The starting design is an 87-residue minibinder modelled against a Roadblock/LAMTOR2 domain-containing protein from Endopterygota. All structures and changes in binding described here come from computation, not from laboratory measurement.

Target sequence: MTDDVKRFFHNIRKRVAGLNCIIITDRDGVPLMKVGDDKSLGMIMKPSFHTTFTMATEQSNKLGLGRNRNIISIYTGYQVVQMNKLPLLVTFIGTESCNIGHILALDQQIEMVLDEVKVAVTET

Starting binder sequence: DRRKLVIKVLKKFAELLEESGADEIIISFSNDKNTPRAIRIKSSDNGKVEITISDSDGDVDTFEIDDDSDDDDDFDIYIREEDEDDQ

Folding the sequences together gives this model.
Amino acid sequence: MTDDVKRFFHNIRKRVAGLNCIIITDRDGVPLMKVGDDKSLGMIMKPSFHTTFTMATEQSNKLGLGRNRNIISIYTGYQVVQMNKLPLLVTFIGTESCNIGHILALDQQIEMVLDEVKVAVTET
Amino acid sequence: DRRKLVIKVLKKFAELLEESGADEIIISFSNDKNTPRAIRIKSSDNGKVEITISDSDGDVDTFEIDDDSDDDDDFDIYIREEDEDDQ
């Protein structure tokens, strides 16, 4: 991950109300970059949480619904958005008042930035 | 065949909610441009799992899944088809 990409996501974290942490992983949940921090990060990094994204994607394919774009998980006191940018997965952690709509509106900008670096994380 | 597949998937979505510990999960799908689709999974008031599948045409299908149903009885999965008339 380049410093320009980290700077871009750092800027997003500052712009989105209630957003505390952004983490980028590969398709297997291996962390590649993190900006910010949140006390829920330990739970988010557990393999059981990554299974949520994997299972949702797999089951949705069985129904013919196409590629899932986002998974929003709402918890007491915080919210998590997993944005599908395969071969990368971008996870956002924010407060219960986090502006999820703003996060979703950034989809295209995030894709453009990540397209420049996806080759380095190439799927096998 | 398709009904069996849908039932299986709905049960997996109910498991997703329980295993994650989330209050609600929303899955959005590919932008086939004019038909954004979403699946919403949450606990209902009576302790069951409510799953809503919606598309951009305004069509919304709602299912209730018993969260501890060991019973693979098709009736529980298809409750809407017979529940109101002559259960």
């Amino acid at each position: 991950m380049t410093d320009d990409v980290k700077r871009f996501f750092h800027n997003i974290r500052k712009r989105v109300a209630g957003l505390n942490c952004i983490i980028i992983t590969d398709r297997d949940g291996v962390p590649l970059m993190k900006v910010g921090d949140d006390k829920s990060l330990g739970m988010i990094m557990k393999p059981s949480f990554h299974t949520t994204f994997t299972m949702a994607t797999e089951q949705s394919n069985k129904l013919g619904l196409g590629r899932n774009r986002n998974i929003i998980s709402i918890y007491t006191g915080y919210q998590v958005v997993q944005m599908n940018k395969l071969p990368l997965l971008v996870t956002f952690i924010g407060t219960e008042s986090c502006n999820i709509g703003h996060i979703l509106a950034l989809d295209q900008q995030i894709e453009m930035v990540l397209d420049e670096v996806k080759v380095a994380v190439t799927e096998t | 065949d398709r009904r069996k597949l849908v039932i299986k998937v709905l049960k997996k979505f109910a498991e997703l909610l329980e295993e994650s510990g989330a209050d609600e999960i929303i899955i959005s799908f590919s932008n086939d441009k004019n038909t954004p689709r979403a699946i919403r999974i949450k606990s209902s008031d009576n302790g069951k799992v409510e799953i809503t599948i919606s598309d951009s045409d305004g069509d919304v299908d709602t299912f209730e899944i018993d969260d501890d149903s060991d019973d693979d009885d098709d009736f529980d999965i298809y409750i809407r088809e017979e529940d109101e008339d002559d259960q």

The binder's first strand pairs with a target strand, forming backbone hydrogen bonds from binder Asp23, Glu24, Ile26, Ser28 and Ser30 to the target stretch between Arg67 and Ile74. Its first helix lies against the target helix running from Thr52 to Leu63. Each step makes substitutions in the best binder so far, termed the reference, which is initially the starting design.

Step 1 introduces F29G and N31D in the first strand, where Phe29 packs on target Ser60, Leu65 and Asn68, and Asn31 on target Arg69. Predicted binding by the variant resembles that of the reference. Both new residues only graze the target, but binder Val6, Ile53 and Arg37 gain contacts with target Leu63, Leu65 and Asn68, respectively, perhaps compensating for the missing ring.

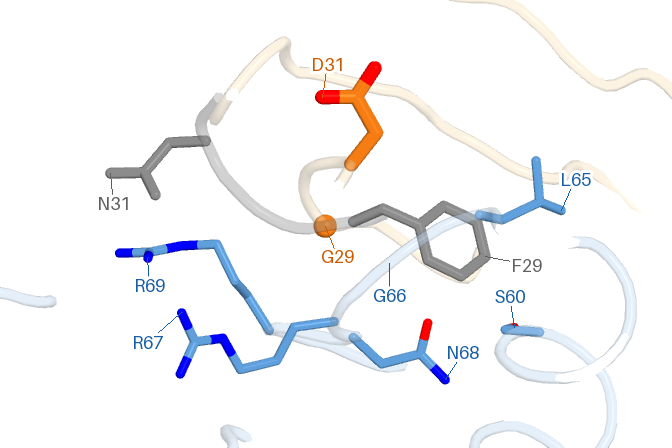
F29G and N31D near target Ser60 and Leu65 to Arg69, with old side chains in gray, new ones in orange and target residues in blue. Only one of the repeated predictions is pictured each time, with dashes for its possible hydrogen bonds; a bond that most other predictions lack is treated as absent in the text.

Step 2 pairs N31D with S30I, replacing a serine whose backbone bonds to target Arg67. The computed consequence for complex formation is negligible. Ile30 keeps that bond and packs on target Arg69, possibly making up for the contact that Asp31 gives up.

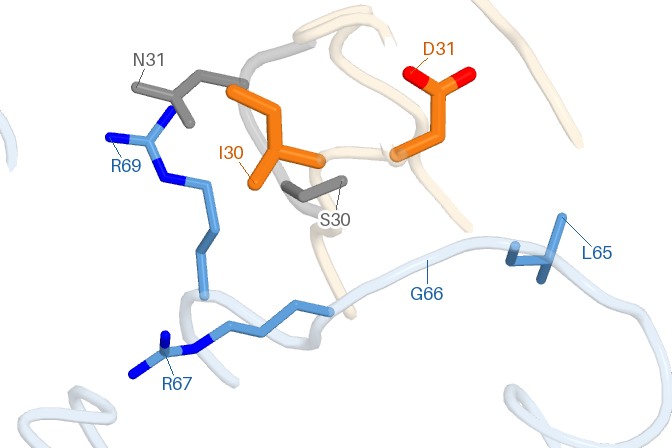
S30I and N31D beside target Leu65, Gly66, Arg67 and Arg69.

Step 3 makes L5E and F13T in the first helix, where Leu5 rests on target Lys62 and Phe13 on target Gln59. As far as predicted binding goes, the pair is detrimental. Both replacements scarcely reach their partners, and binder Leu16 loses target Thr52. Removing nonpolar bulk probably loosens the packing between the helices, although the two effects cannot be separated.

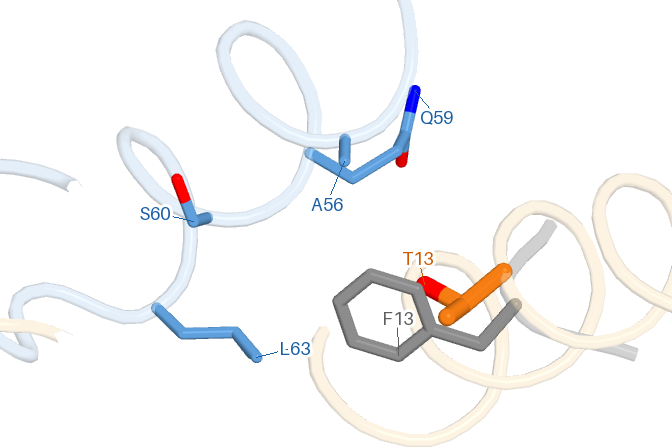
F13T facing target Ala56, Gln59, Ser60 and Leu63.

Step 4 combines L16M and I26R. Leu16 packs on target Thr52, Met55 and Ala56, while Ile26 pairs through its backbone with target Ile72. The variant is predicted to bind about as well as the reference. Met16 still covers Thr52 and Met55, and Arg26 retains the pairing, which needs no particular side chain.

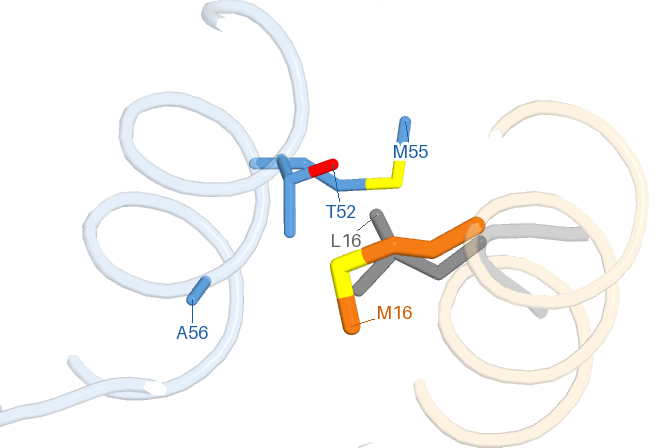
L16M against target Thr52, Met55 and Ala56.

Step 5 introduces V9Y and G21F. Val9 sits among target Gln59, Lys62 and Leu63, and Gly21, in the loop after the helix, brushes target Tyr75. The modelled result is weaker complex formation. Each new ring meets the same partners as its predecessor, while binder Leu5 loses target Lys62. Tyrosine may crowd the helices, or the loop may need glycine's flexibility; the contacts do not decide the matter.

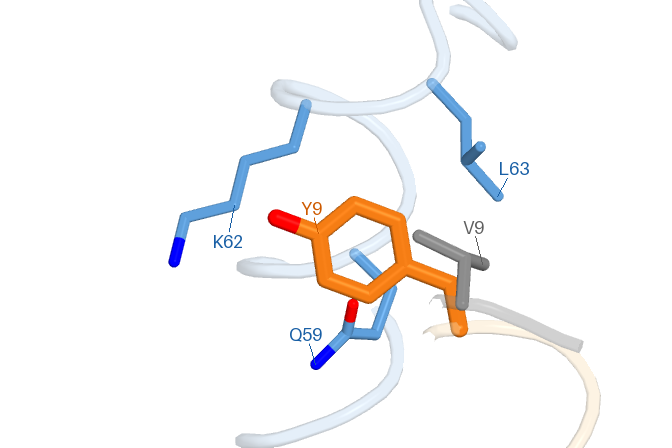
V9Y among target Gln59, Lys62 and Leu63.

Step 6 makes V9I at the same helical site, with S28N replacing a serine that pairs with target Arg69 and Asn70 and hydrogen-bonds to the latter. In terms of predicted binding, the combination is neutral. Ile9 keeps valine's partners, and Asn28 adds packing on Asn70 and a backbone hydrogen bond to target Asn68. Binder Leu5 again leaves target Lys62, so that contact appears dispensable.

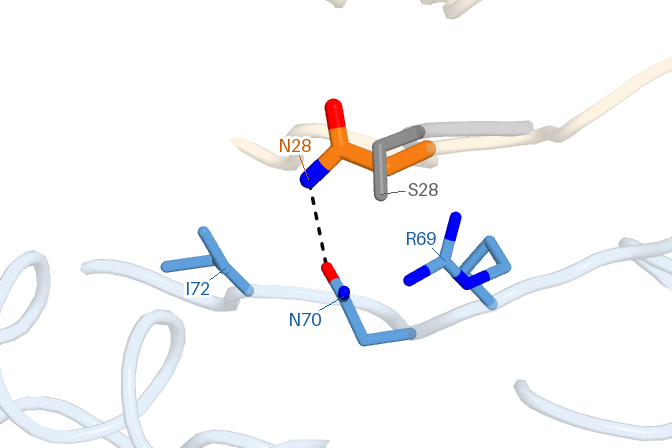
S28N near target Arg69, Asn70 and Ile72.

Step 7 applies F13M and F29L to the rings touching target Gln59 and target Ser60, Leu65 and Asn68, respectively. Computed binding stays level with the reference. Met13 keeps Gln59 and reaches Ser60, while Leu29 extends to target Gly66 and Arg67. Aliphatic side chains seem adequate at both sites.

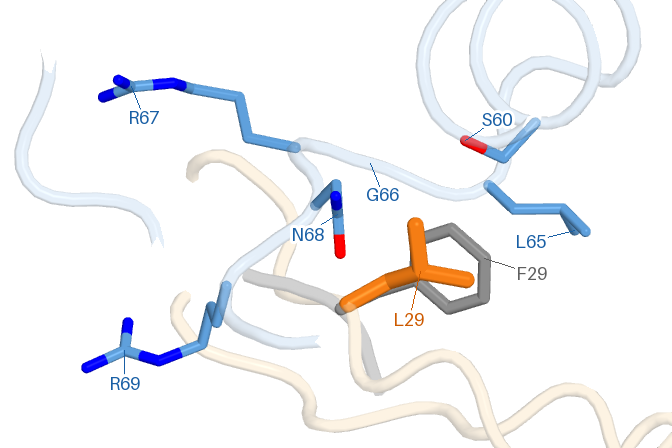
F29L beside target Ser60 and Leu65 to Arg69.

Step 8 joins V9I and F29L, altering the contacts with the end of the target helix and the loop beyond it. No appreciable difference in complex formation is predicted. Ile9 retains its packing, Leu29 adds target Arg67, and binder Ile53 meets target Leu65 as Leu5 leaves target Lys62. These conservative exchanges apparently just redistribute the packing.

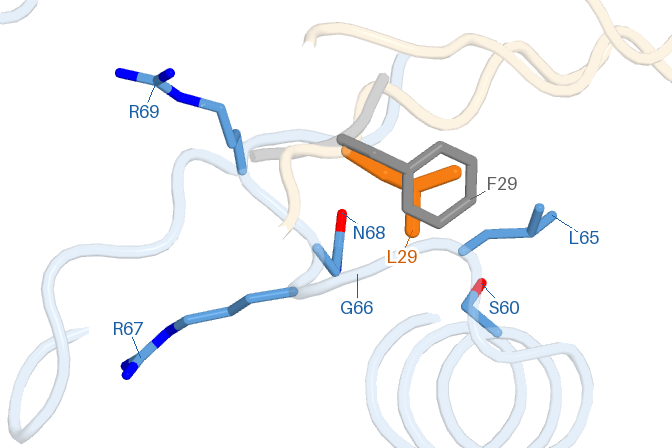
F29L, from the variant with V9I, near target Ser60, Leu65, Arg67 and Asn68.

Step 9 introduces V6E, where valine lightly touches target Leu63, and F29Y, which adds a hydroxyl to the ring beside target Ser60. For modelled binding, the pair is neutral. Glu6 remains peripheral, and Tyr29 hydrogen-bonds to Ser60. That bond may only repay the cost of removing water from the hydroxyl.

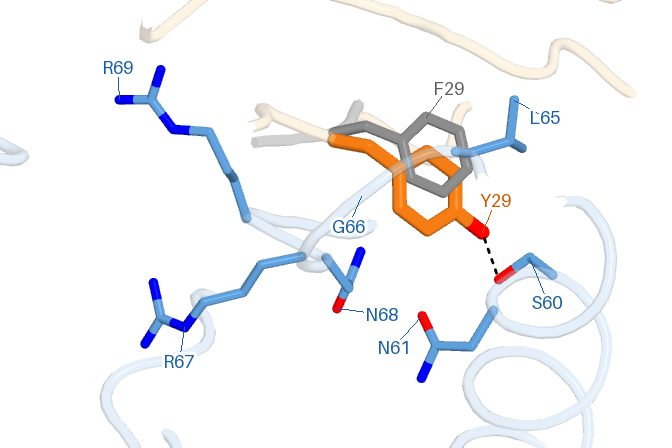
F29Y near target Ser60, Asn61 and Leu65 to Arg69.

Step 10 combines F29L, beside the target's Leu65 loop, with E24I, where glutamate both pairs with and packs on target Ile74. Predicted binding surpasses that of the reference, and both substitutions are carried forward. Ile24 keeps the same contacts, Leu29 spreads along the loop, and binder Val6 gains target Leu63 while Leu16 loses target Met55. Earlier F29L variants were neutral, which suggests that replacing a charge beside hydrophobic Ile74 matters, though E24I is not tested alone.

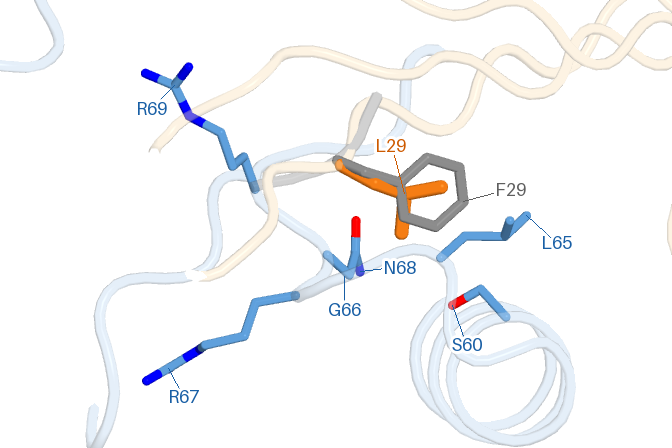
F29L, from the variant with E24I, near target Ser60 and Leu65 to Arg69.

Step 11 makes V6T and N31D in the new reference, where Val6 packs on target Leu63 and Asn31 skims target Gly66. The predicted effect on complex formation is minimal. Thr6, shaped like valine, keeps its contact, and Asp31 stays marginal. Binder Leu29 loses target Leu65 without evident cost.

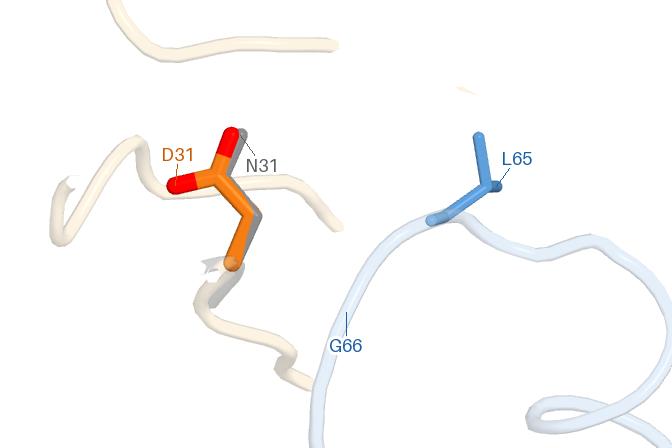
N31D near target Leu65 and Gly66.

Step 12 introduces D23L and K33N. Asp23 pairs with target Ile74 and hydrogen-bonds to target Thr76, whereas Lys33 has no persistent contact. Where computed binding is concerned, the substitutions are neutral. Leu23 keeps the pairing and trades the Thr76 bonds for packing on target Tyr75, plausibly an even exchange. Asn33 remains away from the target.

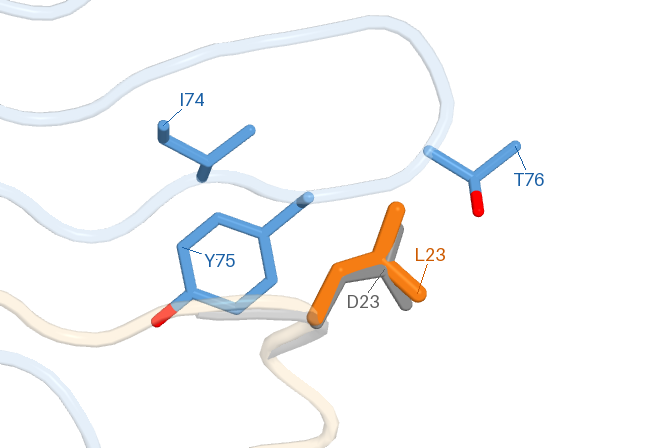
D23L beside target Ile74, Tyr75 and Thr76.

Step 13 applies I24Q and I26M to residues paired with target Ile74 and Ile72, respectively. The variant is expected to bind much like the reference. Both pairings persist, Gln24 still packs on Ile74, and Met26 lies across both isoleucines. Position 24 may need only to be uncharged, or methionine may offset a loss there.

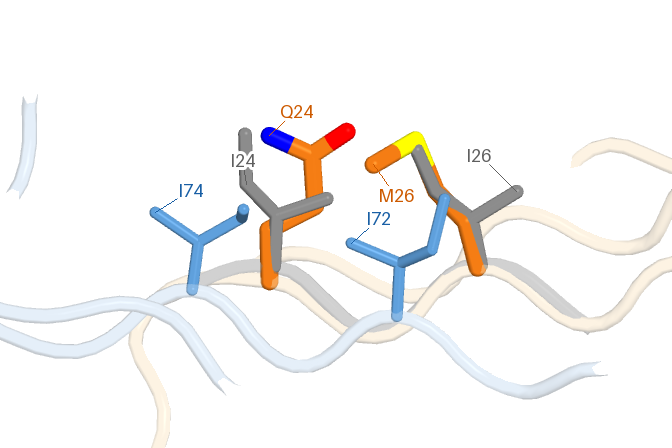
I24Q and I26M opposite target Ile72 and Ile74.

Step 14 combines A22V and S30W. Ala22 packs on target Tyr75, and Ser30 pairs with target Arg67 while touching target Arg69. The model indicates a loss in complex formation. Val22 extends to target Ser73 and Ile74, Trp30 keeps serine's contacts, and binder Ser28 loses a hydrogen bond to target Asn70. Added bulk at either end may disturb the strand's alignment.

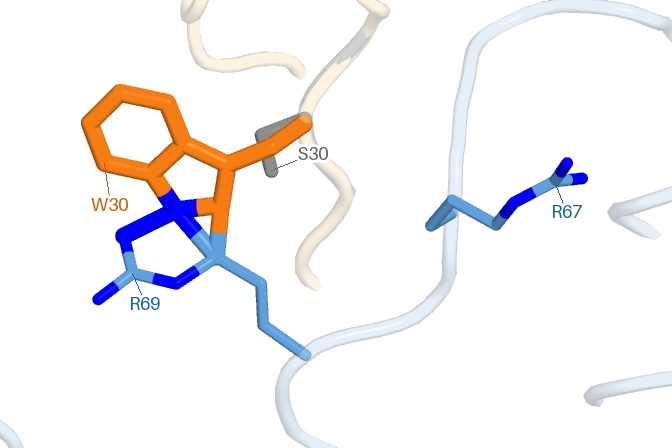
S30W near target Arg67 and Arg69.

Step 15 makes L16A and I25V. Leu16 now packs on target Thr52 and Ala56, and Ile25 lightly touches target Ile71 to Ser73. With respect to predicted binding, the pair is unfavorable. Ala16 packs only on target Met55, Val25 stays marginal, and binder Val9, Asp23 and Leu29 each lose a contact. The smaller side chains probably leave the space between helix and strand underfilled.

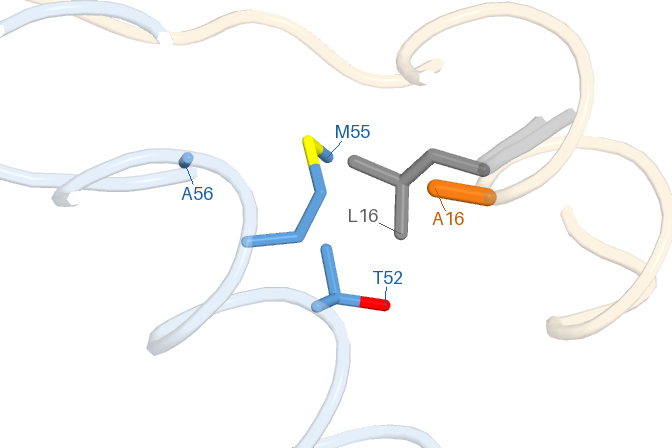
L16A facing target Thr52, Met55 and Ala56.

Step 16 combines L16I, at the site touching target Thr52 and Ala56, with S28N, opposite target Arg69 and Asn70. Modelled binding exceeds that of the reference, and both substitutions are retained. Ile16 packs on target Met55 and Ala56, Asn28 adds packing to its hydrogen bond with Asn70, and binder Val6 leaves target Leu63. S28N was neutral alongside V9I, so the gain may reflect isoleucine's fit or the combination.

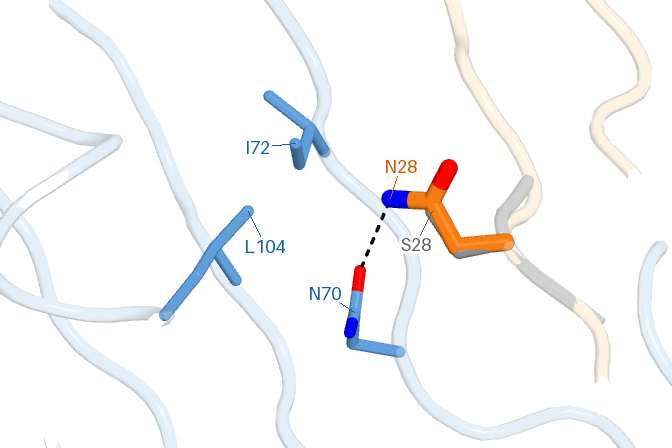
S28N near target Asn70, Ile72 and Leu104.

Step 17 introduces A22E, at the alanine against target Tyr75, and I53V, at a third-strand residue grazing target Leu63 and Leu65. The predicted consequence for complex formation is a large loss. Glu22 hydrogen-bonds to target Ser73 and Tyr75, Val53 only grazes Leu65, and binder Leu29 loses Leu65. Both variants that enlarge position 22 fare worse, suggesting a tight site where burying a charge is especially costly, but I53V may contribute.

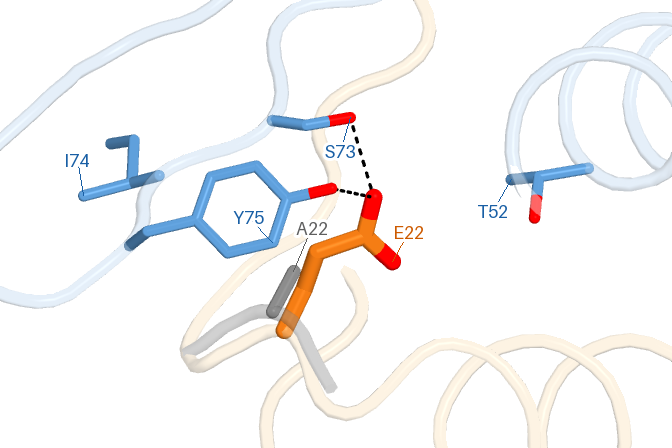
A22E among target Thr52, Ser73, Ile74 and Tyr75.

Step 18 makes S30E, beside target Arg67 and Arg69, and D86Q, at a residue with no lasting target contact. As far as computed binding goes, the pair is neutral. Glu30 preserves the backbone pairing and forms a salt bridge with Arg69, which may be too exposed to water to add much. Gln86 stays clear of the target.

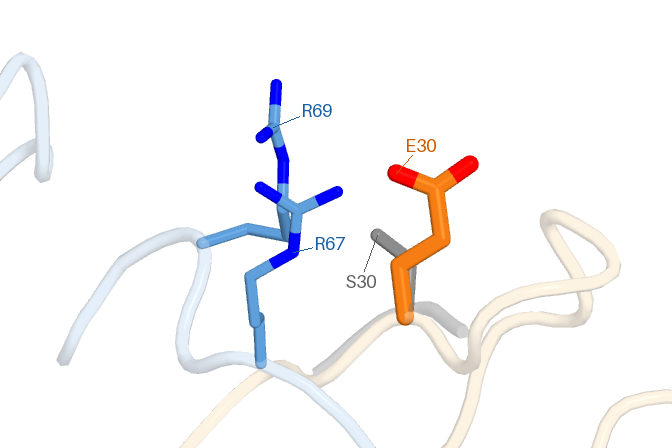
S30E beside target Arg67 and Arg69.

The best design is that of step 16, carrying L16I, E24I, S28N and F29L. It is predicted to bind better than the starting design, and its interface is modelled with confidence.

Final binder sequence: DRRKLVIKVLKKFAEILEESGADIIIINLSNDKNTPRAIRIKSSDNGKVEITISDSDGDVDTFEIDDDSDDDDDFDIYIREEDEDDQ

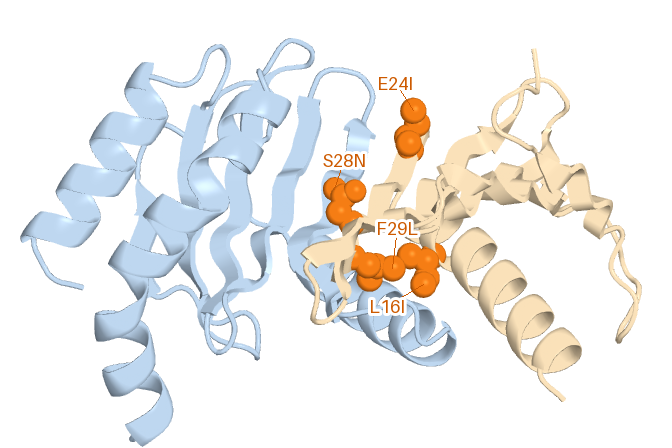
The final complex, with the target in pale blue, the binder in pale orange and side chains that differ from the start as orange spheres.

For this target, the predictions favor a binder strand that pairs along target Arg67 to Ile74, together with a helix whose nonpolar face covers target Met55 to Leu63. On the binder helix, they favor valine or isoleucine at position 9, phenylalanine or methionine at 13, and a substantial aliphatic residue at 16, with isoleucine in the best design. On the strand, they favor an uncharged residue at 24 against target Ile74, and the best design uses Ile27 against target Ala56 and Ile71, Asn28 against Asn70, and Leu29 along the Leu65 loop. Positions 23, 26, 29 and 31 tolerate varied side chains, and position 22 appears best kept as alanine.

Because every substitution is tested in a pair, the warnings apply to combinations. The predictions disfavor stripping nonpolar bulk from positions 5 and 13 or 16 and 25, placing aromatic rings at 9 and 21, enlarging 22 and 30 together and, most strongly, putting glutamate at 22 while shortening 53. An added hydrogen bond or salt bridge is no guarantee of better predicted binding.